User: The target is a phage protein from Bacteroidota.

Target sequence: MKSNTKIKLEDAINNAEHYIEQMLLMDDKKLSKHLILFRIQMEMAYKQKNFEAYELLYEYEKQVFTAIIRKDKTLMSMKGKGD

Starting antibody Fv, numbered sequentially along each chain: VH: EVQLVESGGGLVQPGGSLRLSCAASGFDLYYFAMHWVRQAPGKGLEWVASISVRRGTTSYADSVKGRFTISADTSKNTAYLQMNSLRAEDTAVYYCARGTGGESSLGSPSDYWGQGTLVTVSS VL: DIQMTQSPSSLSASVGDRVTITCRASQSILSFLAWYQQKPGKAPKLLIYSADYLQSGVPSRFSGSRSGTDFTLTISSLQPEDFATYYCQQAFPARPPPTFGQGTKVEIK

Predicted starting complex, target first:
Amino acid sequence: MKSNTKIKLEDAINNAEHYIEQMLLMDDKKLSKHLILFRIQMEMAYKQKNFEAYELLYEYEKQVFTAIIRKDKTLMSMKGKGD
Amino acid sequence: EVQLVESGGGLVQPGGSLRLSCAASGFDLYYFAMHWVRQAPGKGLEWVASISVRRGTTSYADSVKGRFTISADTSKNTAYLQMNSLRAEDTAVYYCARGTGGESSLGSPSDYWGQGTLVTVSS
Amino acid sequence: DIQMTQSPSSLSASVGDRVTITCRASQSILSFLAWYQQKPGKAPKLLIYSADYLQSGVPSRFSGSRSGTDFTLTISSLQPEDFATYYCQQAFPARPPPTFGQGTKVEIK
Repeated sequence: MKSNTKIKLEDAINNAEHYIEQMLLMDDKKLSKHLILFRIQMEMAYKQKNFEAYELLYEYEKQVFTAIIRKDKTLMSMKGKGD
Repeated sequence: EVQLVESGGGLVQPGGSLRLSCAASGFDLYYFAMHWVRQAPGKGLEWVASISVRRGTTSYADSVKGRFTISADTSKNTAYLQMNSLRAEDTAVYYCARGTGGESSLGSPSDYWGQGTLVTVSS
Repeated sequence: DIQMTQSPSSLSASVGDRVTITCRASQSILSFLAWYQQKPGKAPKLLIYSADYLQSGVPSRFSGSRSGTDFTLTISSLQPEDFATYYCQQAFPARPPPTFGQGTKVEIK
């Protein structure tokens, strides 16, 4: 039987595009807050040798970075078109 | 206790090669981005290269692309910087540094630094 | 590349003074900014990450703030051990490479 953490990781990976699309709707302050929280939790998970939690948080962090990169690309495209 | 120890610096002629080593202890290098940052005498800090073994990614500053290669050996918990075709402007103290939070990103801040190893490129 | 303009280049201050150092990014980097302290002959030491989060083991007299693309490091009451050069670094993931400011040398009067 899979752990709850492994079930969450599979969901995050399988539905990554959906979660990233939701993050595109967040302002940059909220996204930055998520990254900071995930960084703190990853440090704790690593120190506790809880590598299942570490891998889940790593996936969450990766999705936030992907959203940030996509938002920046969109912003740069709009800048090229003016206003 | 996290420690990073650089070695392999020295005096080399232009066009020469050196390999720098960064021996890590107190953490598993697999889970952290590792960076090389250099500082020319009396100058500021310049990022050189980064590696994440977990992500399988490397990245280089334009000034060193094609000449320098970053690598890691997780069995020795050691990162390396192979420097070829060295130039006078490569003269610097080379620091290795660990990215924060197990962050895979090559843009993560550096929470632990080695003491640096001096590379002097002079005819 | 994102340019980080750090000011002032140097300053002299007395023990107990409030010291403020600024960095301006040439374009948005969100909060992907770190502050480092470097003493002569030593490696840099991380002080602040994510613009305003204090690194573990760093005294609470150090703080960071962000307003748009302007970032500030503040030392609320300068101590003798704070004599050093300070660097900001941006590491905005959408636009490599990561870049440092040119540094601010803080000298004790």

Advisor: Every structure and outcome here is a computer prediction, with no laboratory measurement behind it.

User: What happens in the first round, with heavy Y31D + light Y53M + light P93K?

Advisor: Heavy Tyr31 lies against target Tyr46, Phe51 and Tyr54, while light Tyr53 and Pro93 meet target Ile36 and Phe65, respectively. Predicted binding is far weaker, and no reliable pose emerges. Two new charges beside aromatic rings may be costly, but the effects cannot be separated.

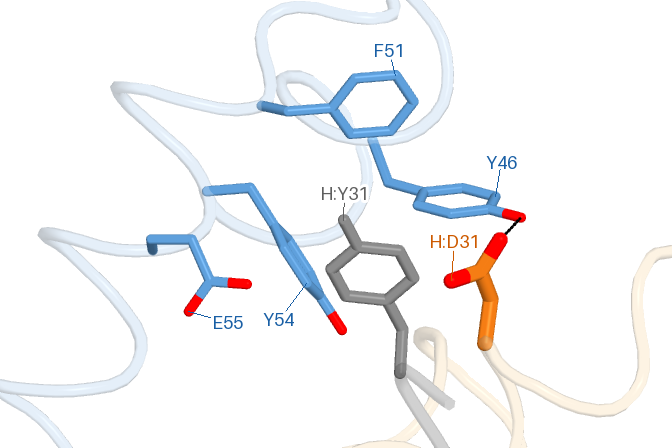
Heavy Y31D near target Tyr46, Phe51 and Tyr54, with the old side chain gray, the new one orange and target residues blue. These views use one predicted model apiece and draw its polar contacts as dashes; the description keeps to bonds found in a majority of the models.

User: What about heavy R55K + G102V + E103K?

Advisor: Heavy Arg55 rests on target Tyr58 and heavy Glu103 on target Phe65, while heavy Gly102 grazes target Met42, Tyr54 and Tyr58. The modelled interface deteriorates. The valine meets Met42 and Lys103 keeps Phe65, but Lys55 scarcely reaches Tyr58. No single change can be blamed.

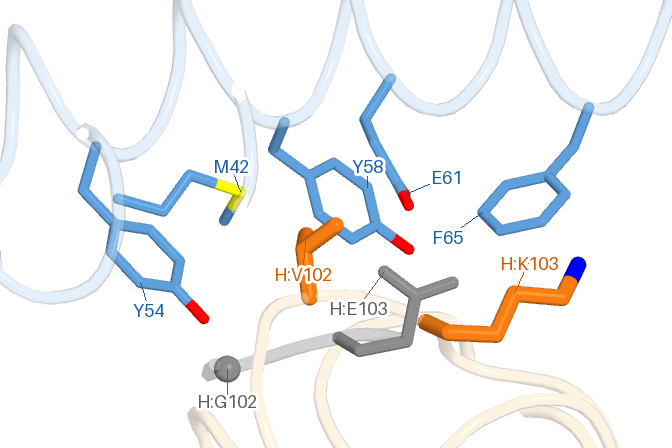
Heavy G102V and E103K with target Met42, Tyr58 and Phe65.

User: And heavy E103L alone?

Advisor: This replaces the glutamate on target Phe65, and predicted affinity is about the same. Leucine touches target Glu61 and Phe65, suggesting that the binder's negative charge is dispensable here. The starting design remains the current lead.

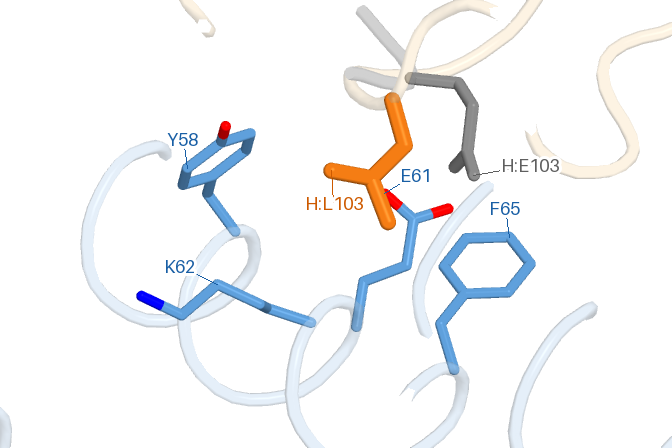
Heavy E103L beside target Glu61 and Phe65.

User: What does heavy R98H do?

Advisor: This CDR-H3 arginine has no stable target contact. The modelled interaction gets weaker. Histidine makes none either, but among other shifts, heavy Glu103 and light Phe32 lose target Phe65. The arginine may help position the loop.

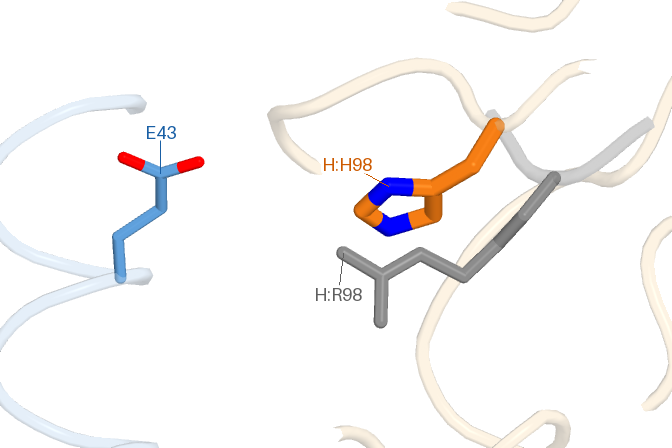
Heavy R98H with target Glu43.

User: How does heavy Y31D fare by itself?

Advisor: Besides its aromatic packing, this CDR-H1 tyrosine has a backbone hydrogen bond with target Tyr54. Predicted binding is weaker. The pose shifts, and aspartate reaches only target Tyr46, forming a hydrogen bond. A small charged group probably covers this patch poorly.

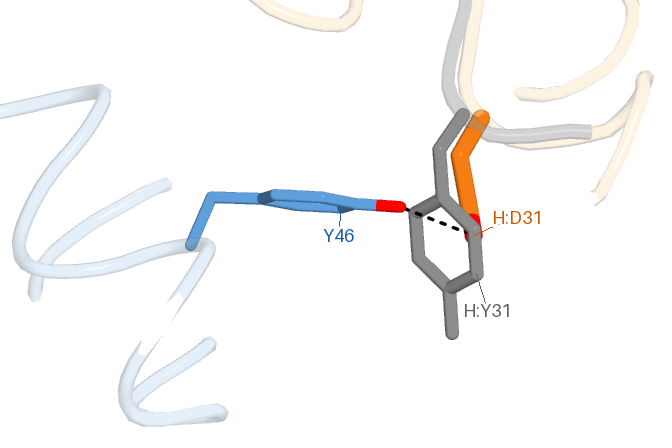
Heavy Y31D by target Tyr46, with the old binder overlaid on the new pose.

User: What about light R95I?

Advisor: This CDR-L3 arginine forms a salt bridge with target Asp72. The modelled interface deteriorates sharply, leaving no dependable pose. Isoleucine cannot pair with a carboxylate, so the bridge may be an anchor.

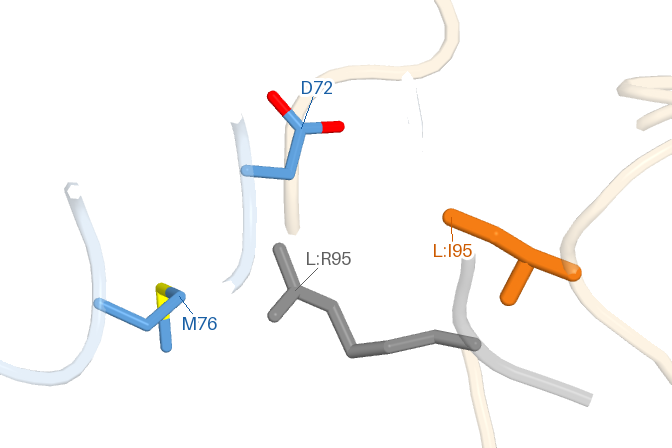
Light R95I with target Asp72 and Met76.

User: And heavy S104G?

Advisor: The serine only brushes target Glu61. Predicted affinity is essentially unchanged, and the change is not kept. Glycine has no lasting contact, so the serine seems to add little in this setting.

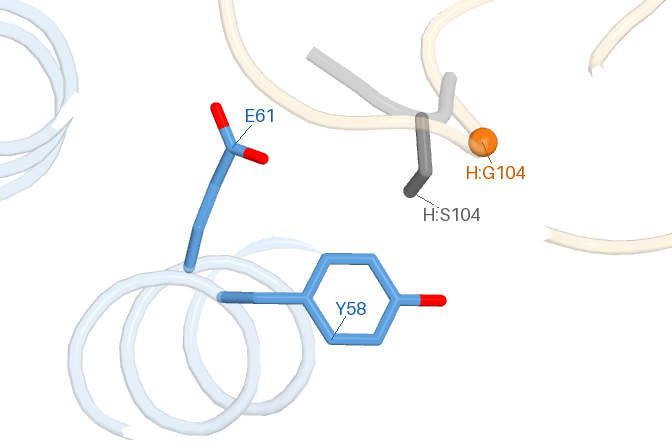
Heavy S104G near target Tyr58 and Glu61.

User: What comes of heavy S105D + light P93F + light R95K?

Advisor: Heavy Ser105 has no regular partner, light Pro93 touches target Phe65, and light Arg95 pairs with target Asp72. The modelled interaction gets weaker. The aspartate finds no partner, the phenylalanine adds target Ile69, and the lysine hardly reaches Asp72. The lost bridge is a plausible cause, though this round does not isolate it.

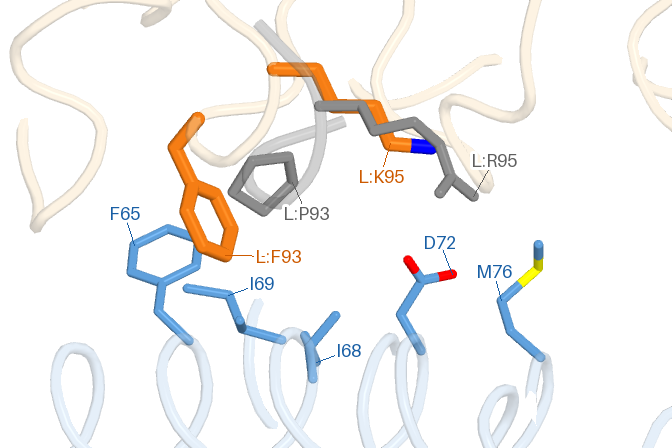
Light P93F and R95K with target Phe65, Ile69 and Asp72.

User: How about light S31Y + Q55W + R95W?

Advisor: Light Ser31 skims target Ser32, light Gln55 has no consistent contact, and light Arg95 holds its salt bridge. Predicted affinity is much lower, with no trustworthy pose. That fits the R95I result, although the other bulky replacements may contribute.

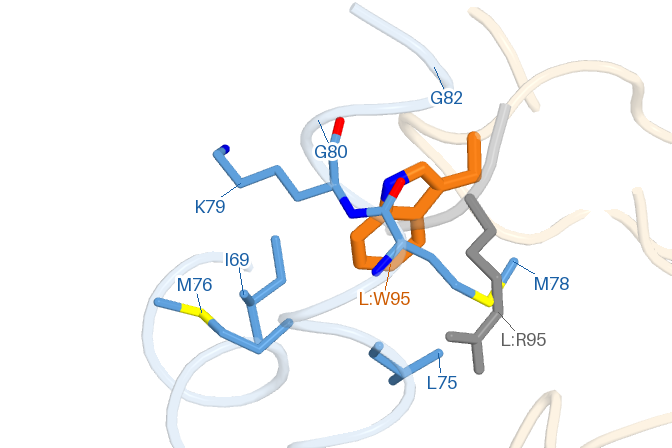
Light R95W with target Ile69, Leu75 and Met76.

User: And heavy R55Q?

Advisor: This CDR-H2 arginine leans on target Tyr58. Predicted binding holds level. Glutamine preserves the packing and adds a hydrogen bond to that tyrosine, so the charge seems unnecessary. The starting design is still the current lead.

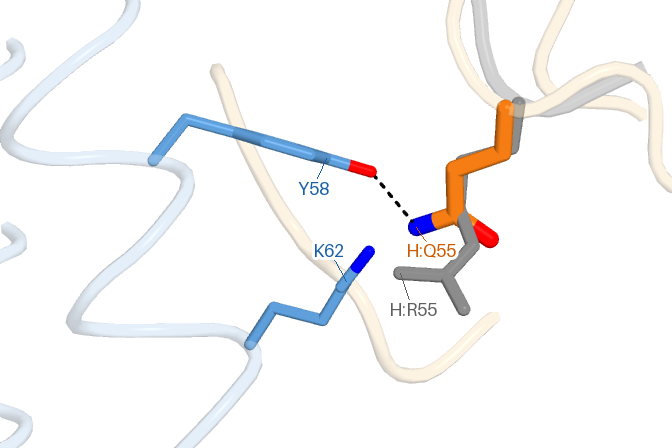
Heavy R55Q beside target Tyr58 and Lys62.

User: What does heavy Y31I do?

Advisor: It replaces the tyrosine on target Tyr46, Phe51 and Tyr54. The modelled interface improves, making this the current lead. Isoleucine retains Tyr46 and Tyr54, while target Glu43 gains packing from heavy Phe32 and a salt bridge from heavy Arg98. A compact hydrophobe may cover the patch while letting nearby residues settle closer.

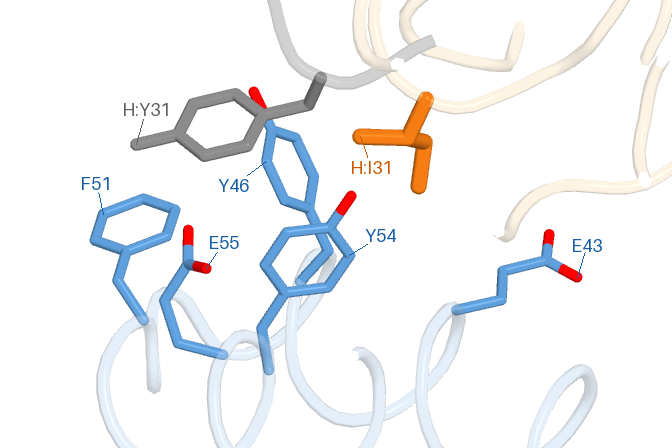
Heavy Y31I with target Glu43, Tyr46 and Tyr54.

User: On that lead, what about heavy Y30F?

Advisor: Heavy Tyr30 has no persistent target contact at this stage. Predicted binding is far weaker. Phenylalanine has none either, so the contacts do not explain the cost of losing the hydroxyl.

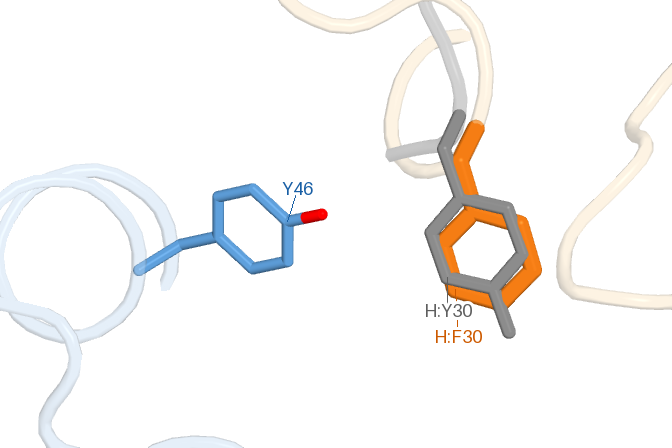
Heavy Y30F near target Tyr46.

User: And heavy F32N + heavy R54Y + light R95K?

Advisor: Heavy Phe32 touches target Glu43. Heavy Arg54 pairs with target Glu55 and lies on target Tyr58, and light Arg95 pairs with target Asp72. The modelled interaction gets much weaker, and the pose is uncertain. Disturbing two salt bridges could explain it, but so could losing the phenylalanine.

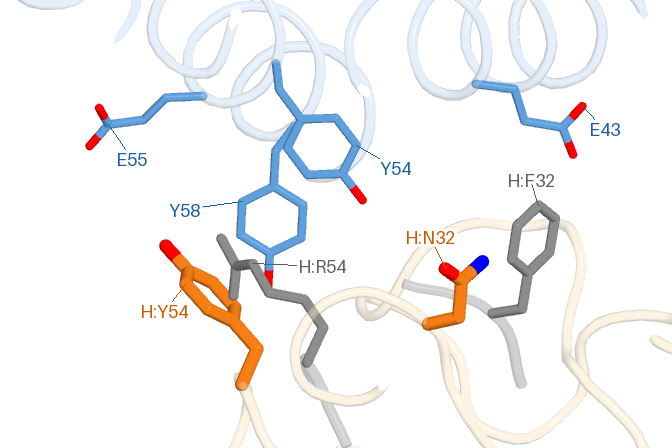
Heavy R54Y and F32N with target Glu43, Glu55 and Tyr58.

User: What happens with heavy F32Y + G101P + E103Y?

Advisor: Heavy Phe32 meets target Glu43, and heavy Gly101 grazes target Met42 and Glu61. Heavy Glu103 now lies against target Lys62 and Phe65, with a hydrogen bond to target Tyr58 and a backbone one with Glu61. Predicted affinity is higher, and all three changes join Y31I in the current lead.

Heavy Tyr32 adds a hydrogen bond to Glu43, and the proline sits against Met42. Heavy Tyr103 spans Tyr58, Lys62 and Phe65, keeping the backbone bond. The added hydroxyl, a stiffer loop and aromatic packing could each help, but their shares are unknown.

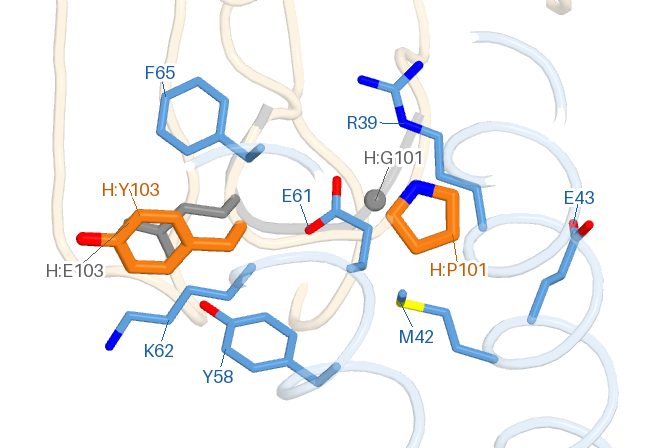
Heavy E103Y and G101P with target Met42, Tyr58, Lys62 and Phe65.

User: How about light S31D?

Advisor: This CDR-L1 serine lightly touches target Lys29 and Ser32. The modelled interface deteriorates, even though aspartate forms a salt bridge with Lys29 and a hydrogen bond to its backbone. It also lies against target Asp28, where repulsion may outweigh those gains.

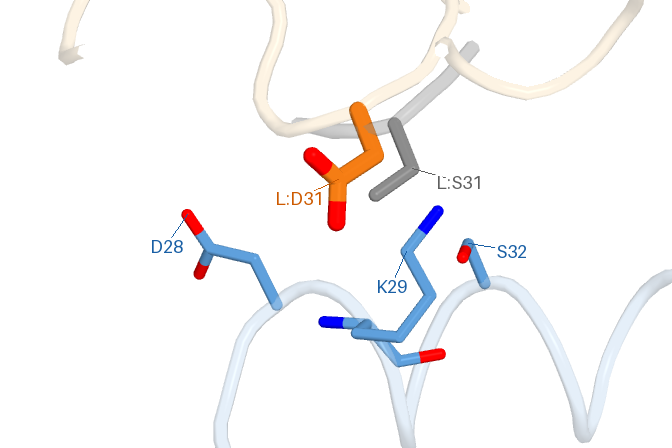
Light S31D with target Asp28, Lys29 and Ser32.

User: And heavy S105L?

Advisor: The serine just reaches target Arg39. Predicted binding is weaker. Leucine finds no stable partner, and neighboring heavy Ser104 loses its hydrogen bonds with target Glu61, suggesting a disturbed loop.

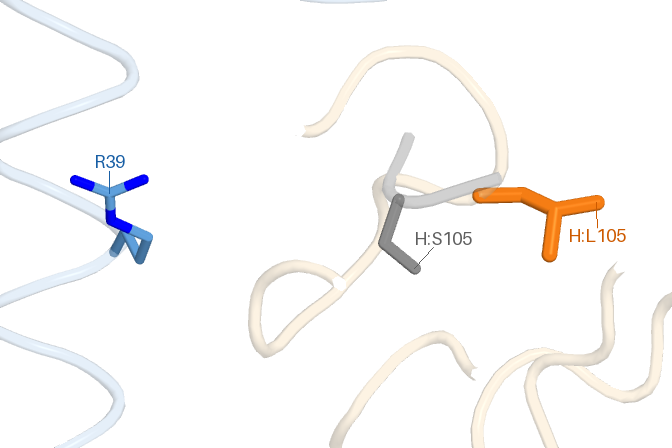
Heavy S105L near target Arg39.

User: What does heavy G102L do?

Advisor: The glycine skims target Met42, Tyr58 and Glu61. Predicted affinity is far lower. Leucine reaches target Leu35, Phe38, Arg39 and Glu61, but heavy Thr100 and Ser104 lose their hydrogen bonds to Arg39. Its bulk probably disrupts that polar network.

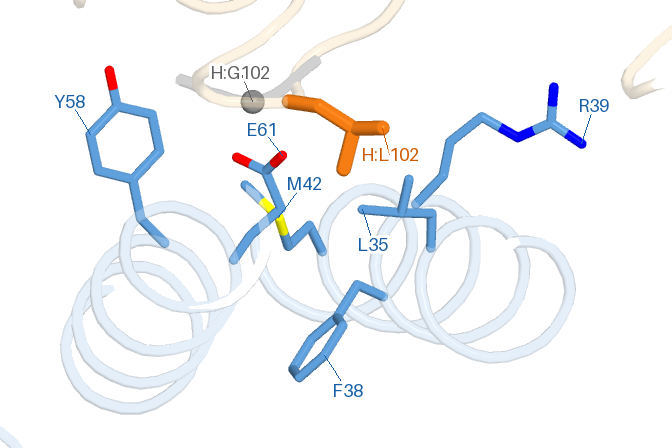
Heavy G102L among target Leu35, Phe38, Arg39 and Glu61.

User: And heavy G102Y?

Advisor: With the same lightly touching glycine replaced, the modelled interaction gets weaker. Tyrosine contacts target Arg39, Met42 and Glu61 and hydrogen-bonds to target Glu43, while heavy Asp28 and Tyr30 lose their packing against target Tyr46. Making room for the ring seems to compromise the fit elsewhere.

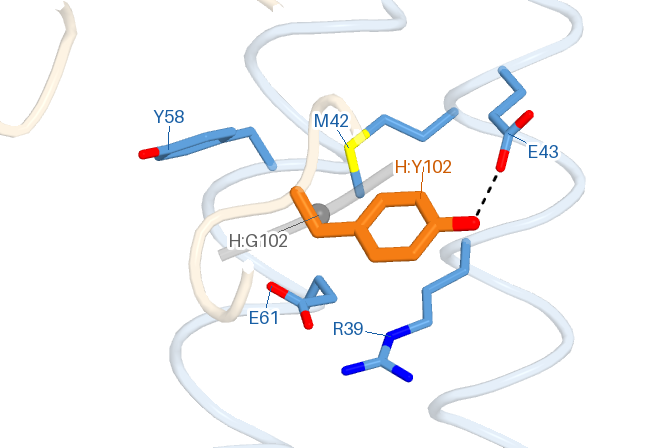
Heavy G102Y among target Arg39, Met42, Glu43 and Glu61.

User: Which design is best overall?

Advisor: The one carrying heavy Y31I + F32Y + G101P + E103Y. Its interface is confidently modelled, and its predicted binding is far stronger than at the start.

Final sequence: VH: EVQLVESGGGLVQPGGSLRLSCAASGFDLYIYAMHWVRQAPGKGLEWVASISVRRGTTSYADSVKGRFTISADTSKNTAYLQMNSLRAEDTAVYYCARGTPGYSSLGSPSDYWGQGTLVTVSS VL: DIQMTQSPSSLSASVGDRVTITCRASQSILSFLAWYQQKPGKAPKLLIYSADYLQSGVPSRFSGSRSGTDFTLTISSLQPEDFATYYCQQAFPARPPPTFGQGTKVEIK

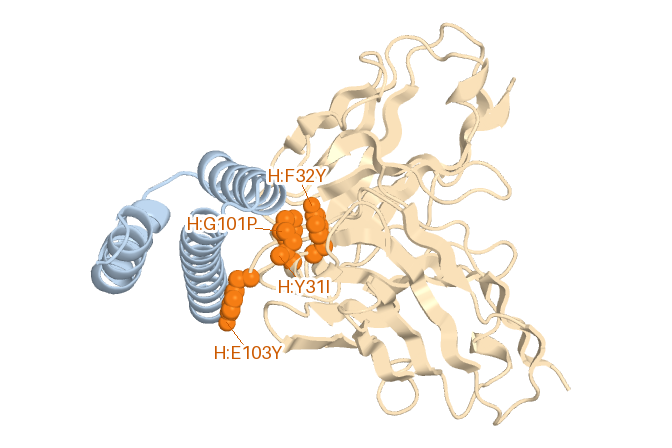
The whole final complex, with the target pale blue, the binder pale orange and side chains that differ from the start as orange spheres.

User: What does this target want from a binder?

Advisor: The predictions favor nonpolar packing along its helices, supported by salt bridges. Heavy 31 suits a compact hydrophobe against target Tyr46 and Tyr54. Heavy Tyr32, Pro101 and Tyr103 are favored as a set, meeting target Glu43, Met42 and the Tyr58–Phe65 surface, respectively. Light Phe32, Tyr53 and Phe92 supply rings over target Leu35, Ile36 and Ile68.

They also favor arginine at light 95 for target Asp72, at heavy 98 for target Glu43 and, less certainly, at heavy 54 for target Glu55. Keeping heavy Gly102 and Ser105 small appears to protect the fit, including CDR-H3's hydrogen bonds to target Arg39 and Glu61. Heavy 55 tolerates glutamine.

The predictions argue against aspartate at position 31 of either chain, bulk at heavy 102 or 105, and removing heavy Tyr30's hydroxyl. Extra contacts can be a poor trade when they displace existing ones.